The target is a bacterial colicin E3-like ribonuclease domain-containing protein.

Target sequence (its residues carry no prefix below): MAGKPIPHPSILDEFEKLGARDGVQRWRSHGGKRLYEWDALHGEVEVYDRRGNHLGALDPHTGDLIKTARKGRRIDV

Starting antibody Fv (H: for heavy and L: for light, each numbered sequentially): VH: QVQLVQSGGEVKKPGASVKVSCKASGYTLKPIIISWVRQAPGQGLEWMGWIVLYSGLTNYEQKFQGRVTMTTDTSTGTAYMELRSLTSDDTAVYYCARRFFDPDRGIFAHAYDVWGQGTTVTVSS VL: DIQLTQSPDSLAVSLGERATINCKSSQSLLIDFENINGLAWYQQKPGQPPKLLIYWASTRFSGVPDRFSGSGSGTDFTLTISSLQAEDVAVYYCQQFPNETITFGGGTKVDIK

All structures and binding outcomes here are computational estimates, and none has been measured.

The first variant combines H:I107V and L:F33S. H:I107 in CDR-H3 rests against target L58, and L:F33 in CDR-L1 against L55 and L65. The predicted effect on binding is strongly negative, so the starting Fv remains the working design. The variant cannot be placed reliably on the target. Both swaps remove nonpolar surface facing leucines, a plausible cause, though their shares cannot be separated.

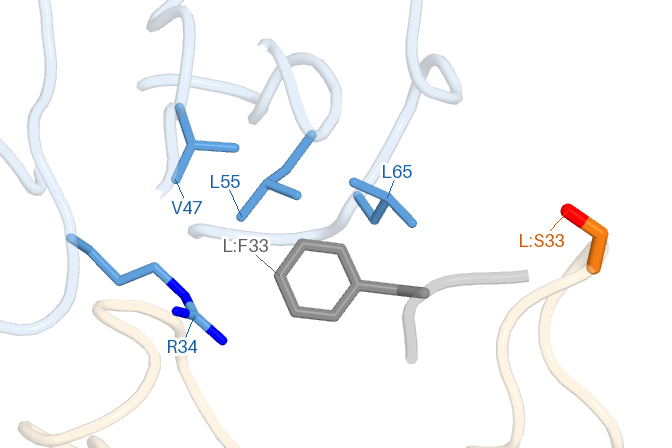
L:F33S overlaid on the earlier pose, with the old side chain gray, the new one orange, and target R34, V47, L55 and L65 blue. Dashes in these pictures mark polar contacts in a single prediction; the text goes by what most predictions agree on, which may be fewer bonds.

Next come H:K30Y, H:I107F and L:E34Y. H:K30 in CDR-H1 only grazes D13 and E14, H:I107 meets L58, and L:E34 forms a salt bridge with R34. In this variant, the binder's modelled hold is far weaker. No dependable pose emerges. Losing the charge pair could be responsible, as could crowding from the new rings.

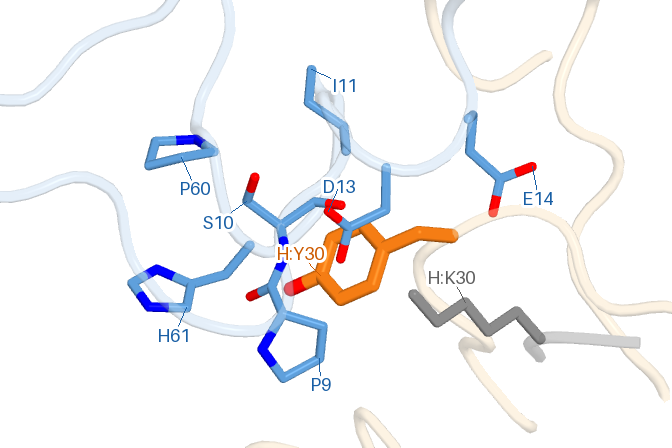
H:K30Y overlaid on the earlier pose, near target D13, E14 and H61.

Another variant carries H:K30I, L:D32E and L:F97W. H:K30 lies at the edge of D13 and E14, L:D32 touches T68, and L:F97 in CDR-L3 brushes D64. Together, the swaps are a predicted setback. H:I30 now leans on E14 and H:R99 gains a hydrogen bond to the T62 backbone, but neither new light-chain residue keeps a steady contact. Those losses may outweigh the gains.

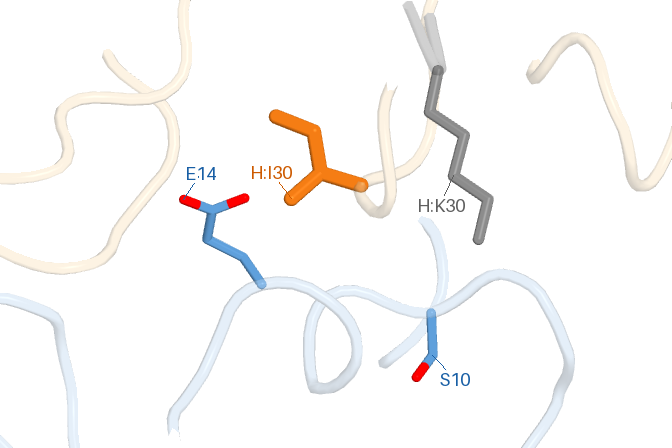
H:K30I near target S10 and E14, with the old binder overlaid on the new pose.

H:I107N and H:F108Y change CDR-H3 neighbours, the first touching L58 and the second I11, T62 and G63. The pair is predicted to be detrimental. H:N107 lets go of L58, while H:Y108 keeps I11 but trades T62 and G63 for contact and a hydrogen bond with E14. The H:R105 backbone bond to R34 also disappears. Added polarity probably suits this largely nonpolar patch poorly, despite a new H:K30 salt bridge to E14.

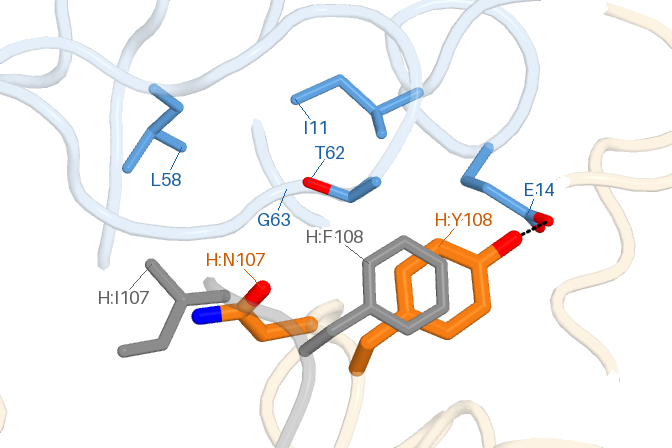
H:F108Y and H:I107N with target I11, E14, L58, T62 and G63.

L:E34D on its own shortens the acid that pairs with R34. Its computed effect is about neutral, and the working design keeps glutamate. Aspartate still makes the salt bridge, suggesting that either length can serve. The bridge from H:D104 to K33 is lost without an evident net cost.

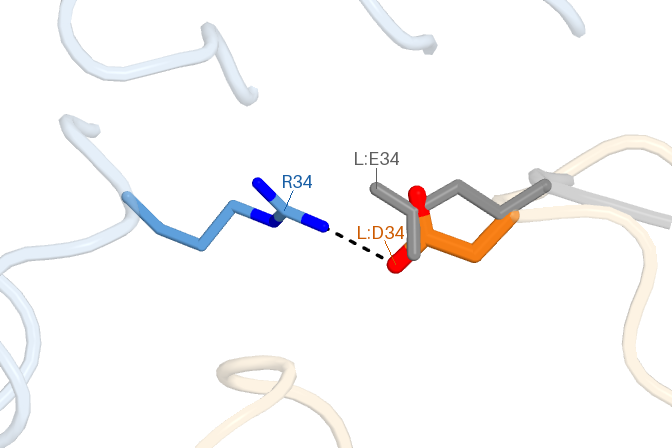
L:E34D beside target R34.

H:Y54R, L:D32S and L:F97D replace a CDR-H2 ring lying against P9, the contact with T68, and a light touch on D64. The binder's predicted grip is much weaker, and no trustworthy pose remains. Possible reasons include losing the ring against proline and putting an acid near the acidic D64.

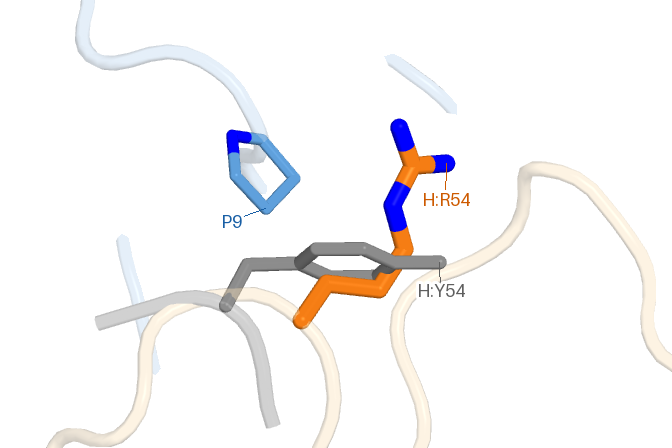
H:Y54R beside target P9.

H:P31L changes a CDR-H1 proline that has no consistent target contact. This swap is a predicted improvement and enters the working design. Leucine nestles against I11, H61 and T62, and its backbone hydrogen-bonds to E14. Elsewhere, H:S55 takes over P9 from H:Y54, and H:H110 gains a hydrogen bond to D64. Leucine seems to fill an unused hollow, and removing proline may also free the backbone to adjust.

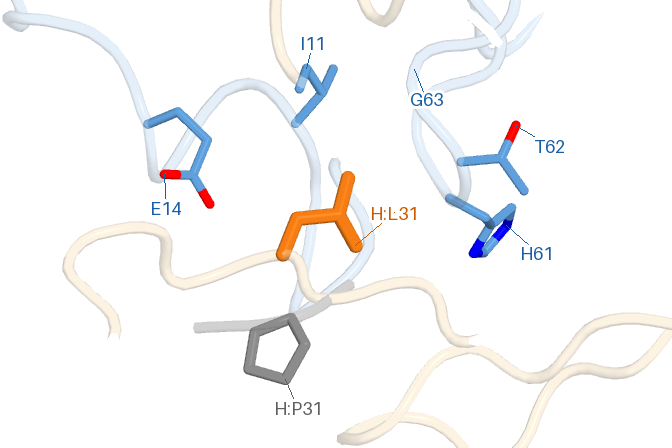
H:P31L among target I11, E14, H61 and T62, with the old binder overlaid on the new pose.

On that background come H:L29K and H:R99N. H:L29 lies against E14, and H:R99 in CDR-H3 forms a salt bridge with D64. The combination is predicted to harm binding. Lysine still touches E14, but asparagine loses D64, and the H:K30 backbone bond to E14 goes too. The missing salt bridge is the likeliest cost, since asparagine is both shorter and uncharged.

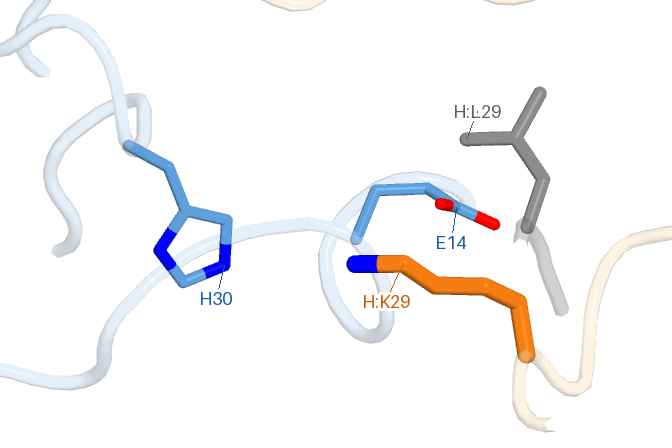
H:L29K with target E14 and H30.

H:I107E puts an acid where isoleucine meets L58. The modelled effect is negative. Glutamate finds no lasting partner, H:H110 loses its bond to D64, and H:R105 comes close to the like-charged R34. As a lone swap, this is more direct evidence that the position facing L58 prefers a nonpolar side chain.

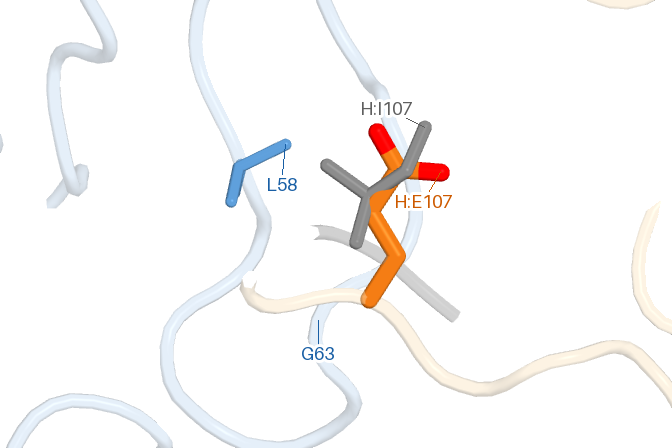
H:I107E near target L58 and G63.

Now take H:L31N, H:R105W and L:E34Q. H:L31 sits against I11, H61 and T62, while R34 receives a backbone hydrogen bond from H:R105 and a salt bridge from L:E34. The binder's computed hold is far weaker. H:N31 exchanges leucine's packing for S10 and a bond to the H61 backbone. H:W105 lies on K33 and R34, L:Q34 offers R34 a neutral hydrogen bond, and H:I107 leaves L58. The new contacts apparently cannot replace the nonpolar packing and charge pairing.

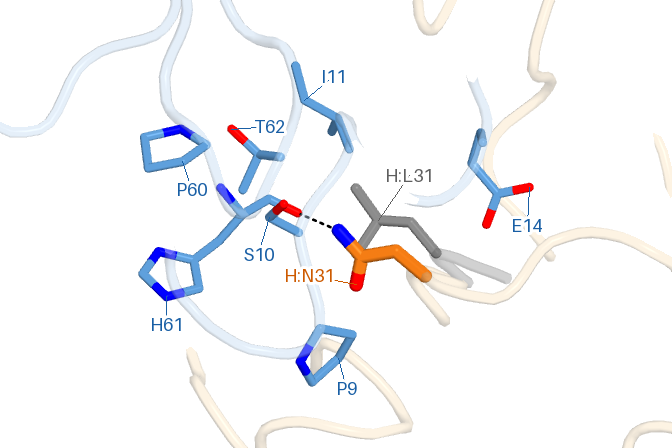
H:L31N among target S10, I11, E14, H61 and T62.

H:V52H and H:D104Y alter a CDR-H2 valine that skims H61 and T62 and the CDR-H3 acid paired with K33. They are a large predicted setback. Histidine hydrogen-bonds to the H61 backbone, but tyrosine only brushes K33 and R34, and H:H110 loses its bond to D64. The K33 bridge vanished harmlessly with L:E34D, so the added bulk may matter more than that loss.

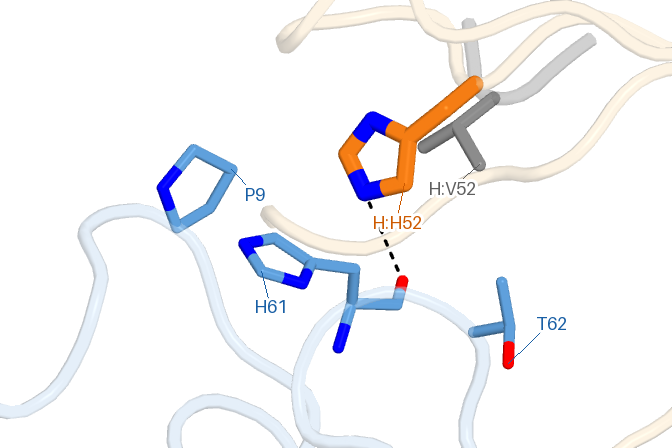
H:V52H near target P9, H61 and T62.

H:R105Q and H:H110R both fall in CDR-H3, where H:R105 bonds to R34 through its backbone and H:H110 touches and hydrogen-bonds to D64. The pair is predicted to be beneficial, and both are carried forward. Glutamine keeps the backbone bond and adds another hydrogen bond to R34, while H:R110 forms a salt bridge with D64. H:Y54 regains P9, and L:F33 reaches R34. Better charge matching is the likely reason: a positive charge leaves a basic patch, and another arrives beside an acid.

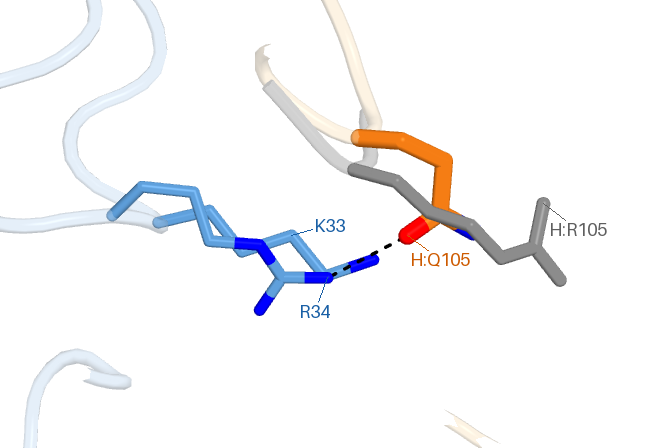
H:R105Q beside target K33 and R34.

H:L31Y enlarges the leucine that now contacts P9, I11, E14, H61 and T62. The predicted effect is negative. Tyrosine adds S10 and a bond to the H61 backbone but gives up T62. H:F101 also leaves I11, and H:R110 loses its packing against D64. The ring may be large enough to unsettle CDR-H3.

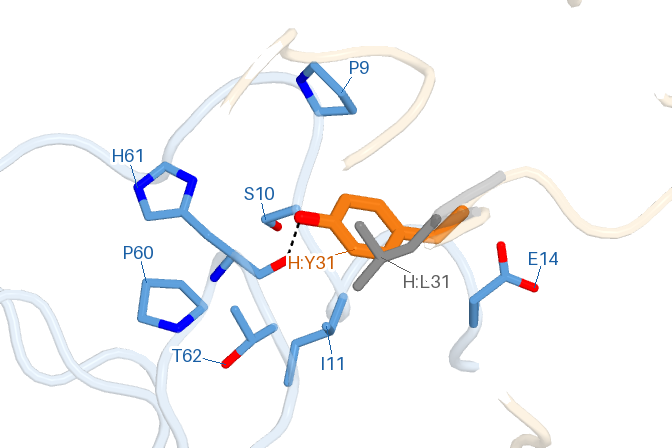
H:L31Y among target P9, S10, I11, E14, H61 and T62.

H:L31F and H:H110 restored by H:R110H replace that same leucine and the arginine bridging to D64. The binder's modelled hold is weaker. Phenylalanine keeps leucine's partners and adds S10, but histidine makes no stable contact, and H:Y54 and L:F33 lose P9 and R34 respectively. The lost salt bridge is a reasonable explanation, though ring size may contribute.

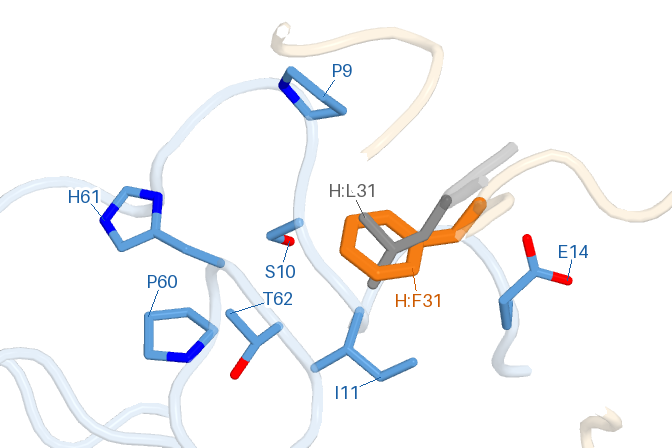
H:L31F with target P9, S10, I11, E14, H61 and T62.

H:L31E and H:G106L change the leucine beside I11, H61 and T62 and the CDR-H3 glycine whose backbone bonds to Y36. They are a severe predicted setback, leaving no reliable placement. Burying an acid near E14 is probably costly, and the loop may need glycine's small size or flexibility to approach Y36.

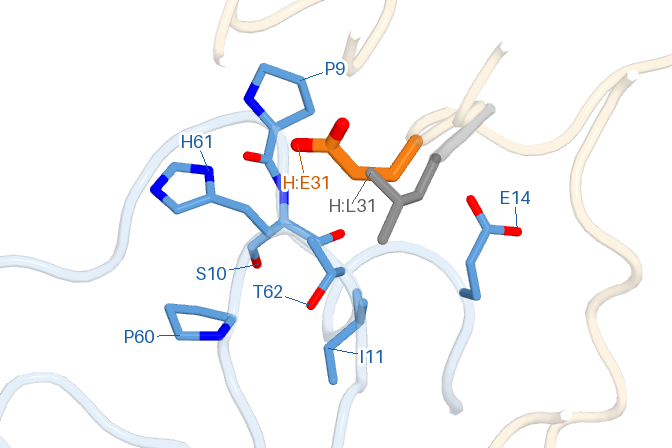
H:L31E near target I11, E14, H61 and T62.

H:L29I and H:L31A replace two CDR-H1 leucines, the first touching E14 and the second spanning P9, I11, E14, H61 and T62. The pair is predicted to be highly detrimental. Isoleucine loses E14 and alanine scarcely reaches the target, while H:S55, H:F101 and H:R110 all lose packing contacts. Alanine likely leaves the hollow underfilled, although the other swap may share the blame.

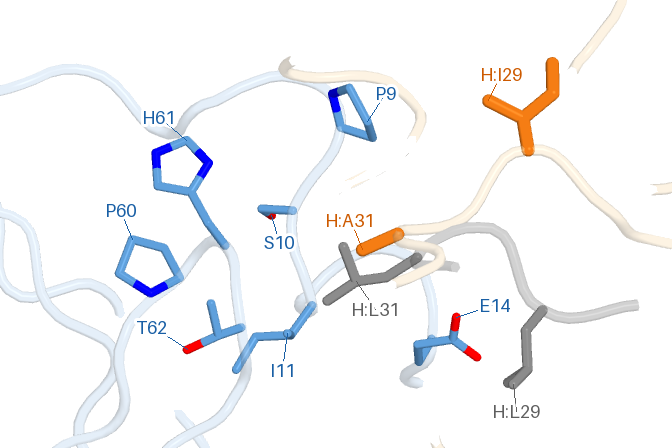
H:L31A and H:L29I with target P9, I11, E14, H61 and T62.

H:L31F, H:Q105R and L:E34D alter the leucine in that hollow and two partners of R34, one hydrogen-bonded and one salt-bridged. The computed effect is negative. Aspartate keeps its bridge, but arginine retains only the backbone bond and phenylalanine misses P9. H:Y54, H:L57 and L:F33 lose P9, H61 and R34 respectively. Since L:E34D was about neutral earlier, suspicion falls on the ring and the restored positive charge.

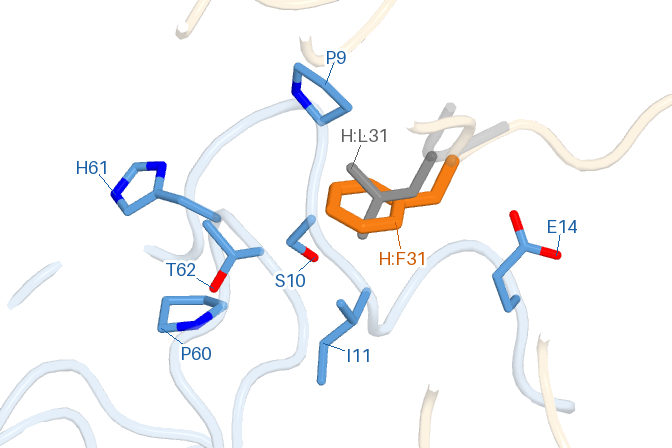
H:L31F beside target P9, I11, E14, H61 and T62.

H:I107L, H:Y112F and L:T101V change the isoleucine on L58 and two residues, in CDR-H3 and CDR-L3, without steady target contacts. The binder's predicted hold is stronger, and all three join the working design. Leucine still meets L58, the other two still lack steady partners, and L:E34 gains contact with L55. The contacts do little to explain the gain, and no single swap can be credited.

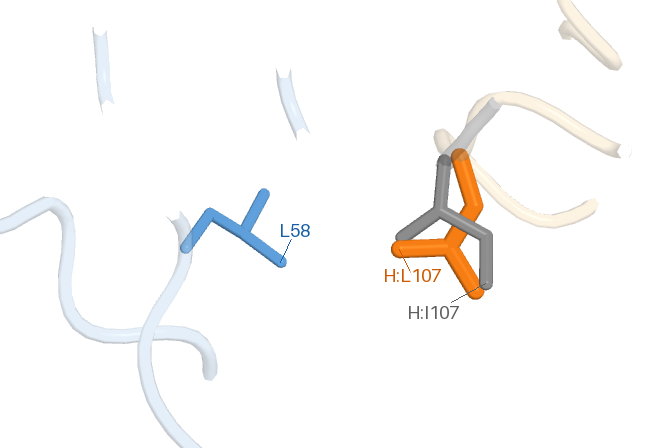
H:I107L beside target L58.

This is the best design overall, predicted to bind far better than the start and modelled with a confident interface. It carries H:P31L, H:R105Q, H:I107L, H:H110R, H:Y112F and L:T101V.

Final sequence: VH: QVQLVQSGGEVKKPGASVKVSCKASGYTLKLIIISWVRQAPGQGLEWMGWIVLYSGLTNYEQKFQGRVTMTTDTSTGTAYMELRSLTSDDTAVYYCARRFFDPDQGLFARAFDVWGQGTTVTVSS VL: DIQLTQSPDSLAVSLGERATINCKSSQSLLIDFENINGLAWYQQKPGQPPKLLIYWASTRFSGVPDRFSGSGSGTDFTLTISSLQAEDVAVYYCQQFPNEVITFGGGTKVDIK

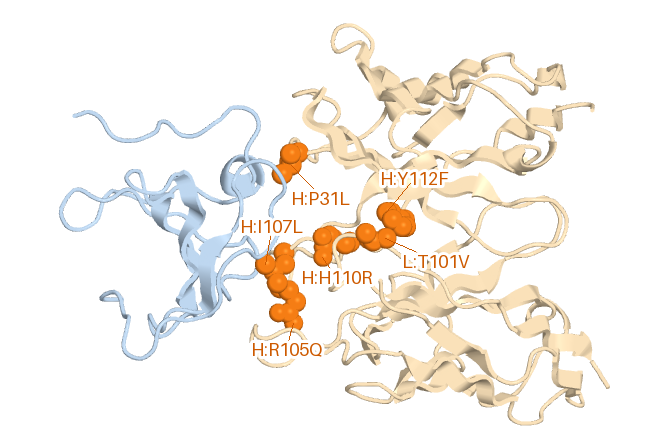
The whole final complex, with the target pale blue, the binder pale orange, and side chains that differ from the start as orange spheres.

For this target, the predictions favor well-sized nonpolar side chains flanked by matched charges. The clearest preference is leucine at H:31, against P9, I11, H61 and T62. Tyrosine there fares worse, as does every combination containing phenylalanine, alanine, asparagine or glutamate. At H:107, facing L58, leucine or isoleucine is favored. Aromatics supply much of the remaining packing: H:F101 and H:F108 around I11, H:Y54 on P9, H:W50 on T62, and L:F33 against V47, L55 and L65.

Among the polar contacts, the models favor arginines at H:99 and H:110 for D64. For R34, they favor an acid at L:34 and a neutral hydrogen-bonding residue at H:105, with glycine kept at H:106 for the backbone bond to Y36.

The predictions argue against putting polar groups on the nonpolar patches, trimming the side chains that cover them, or dropping the salt bridges to D64 and R34, though much of that evidence comes from combined swaps. An extra hydrogen bond is a poor predicted trade when it costs existing packing.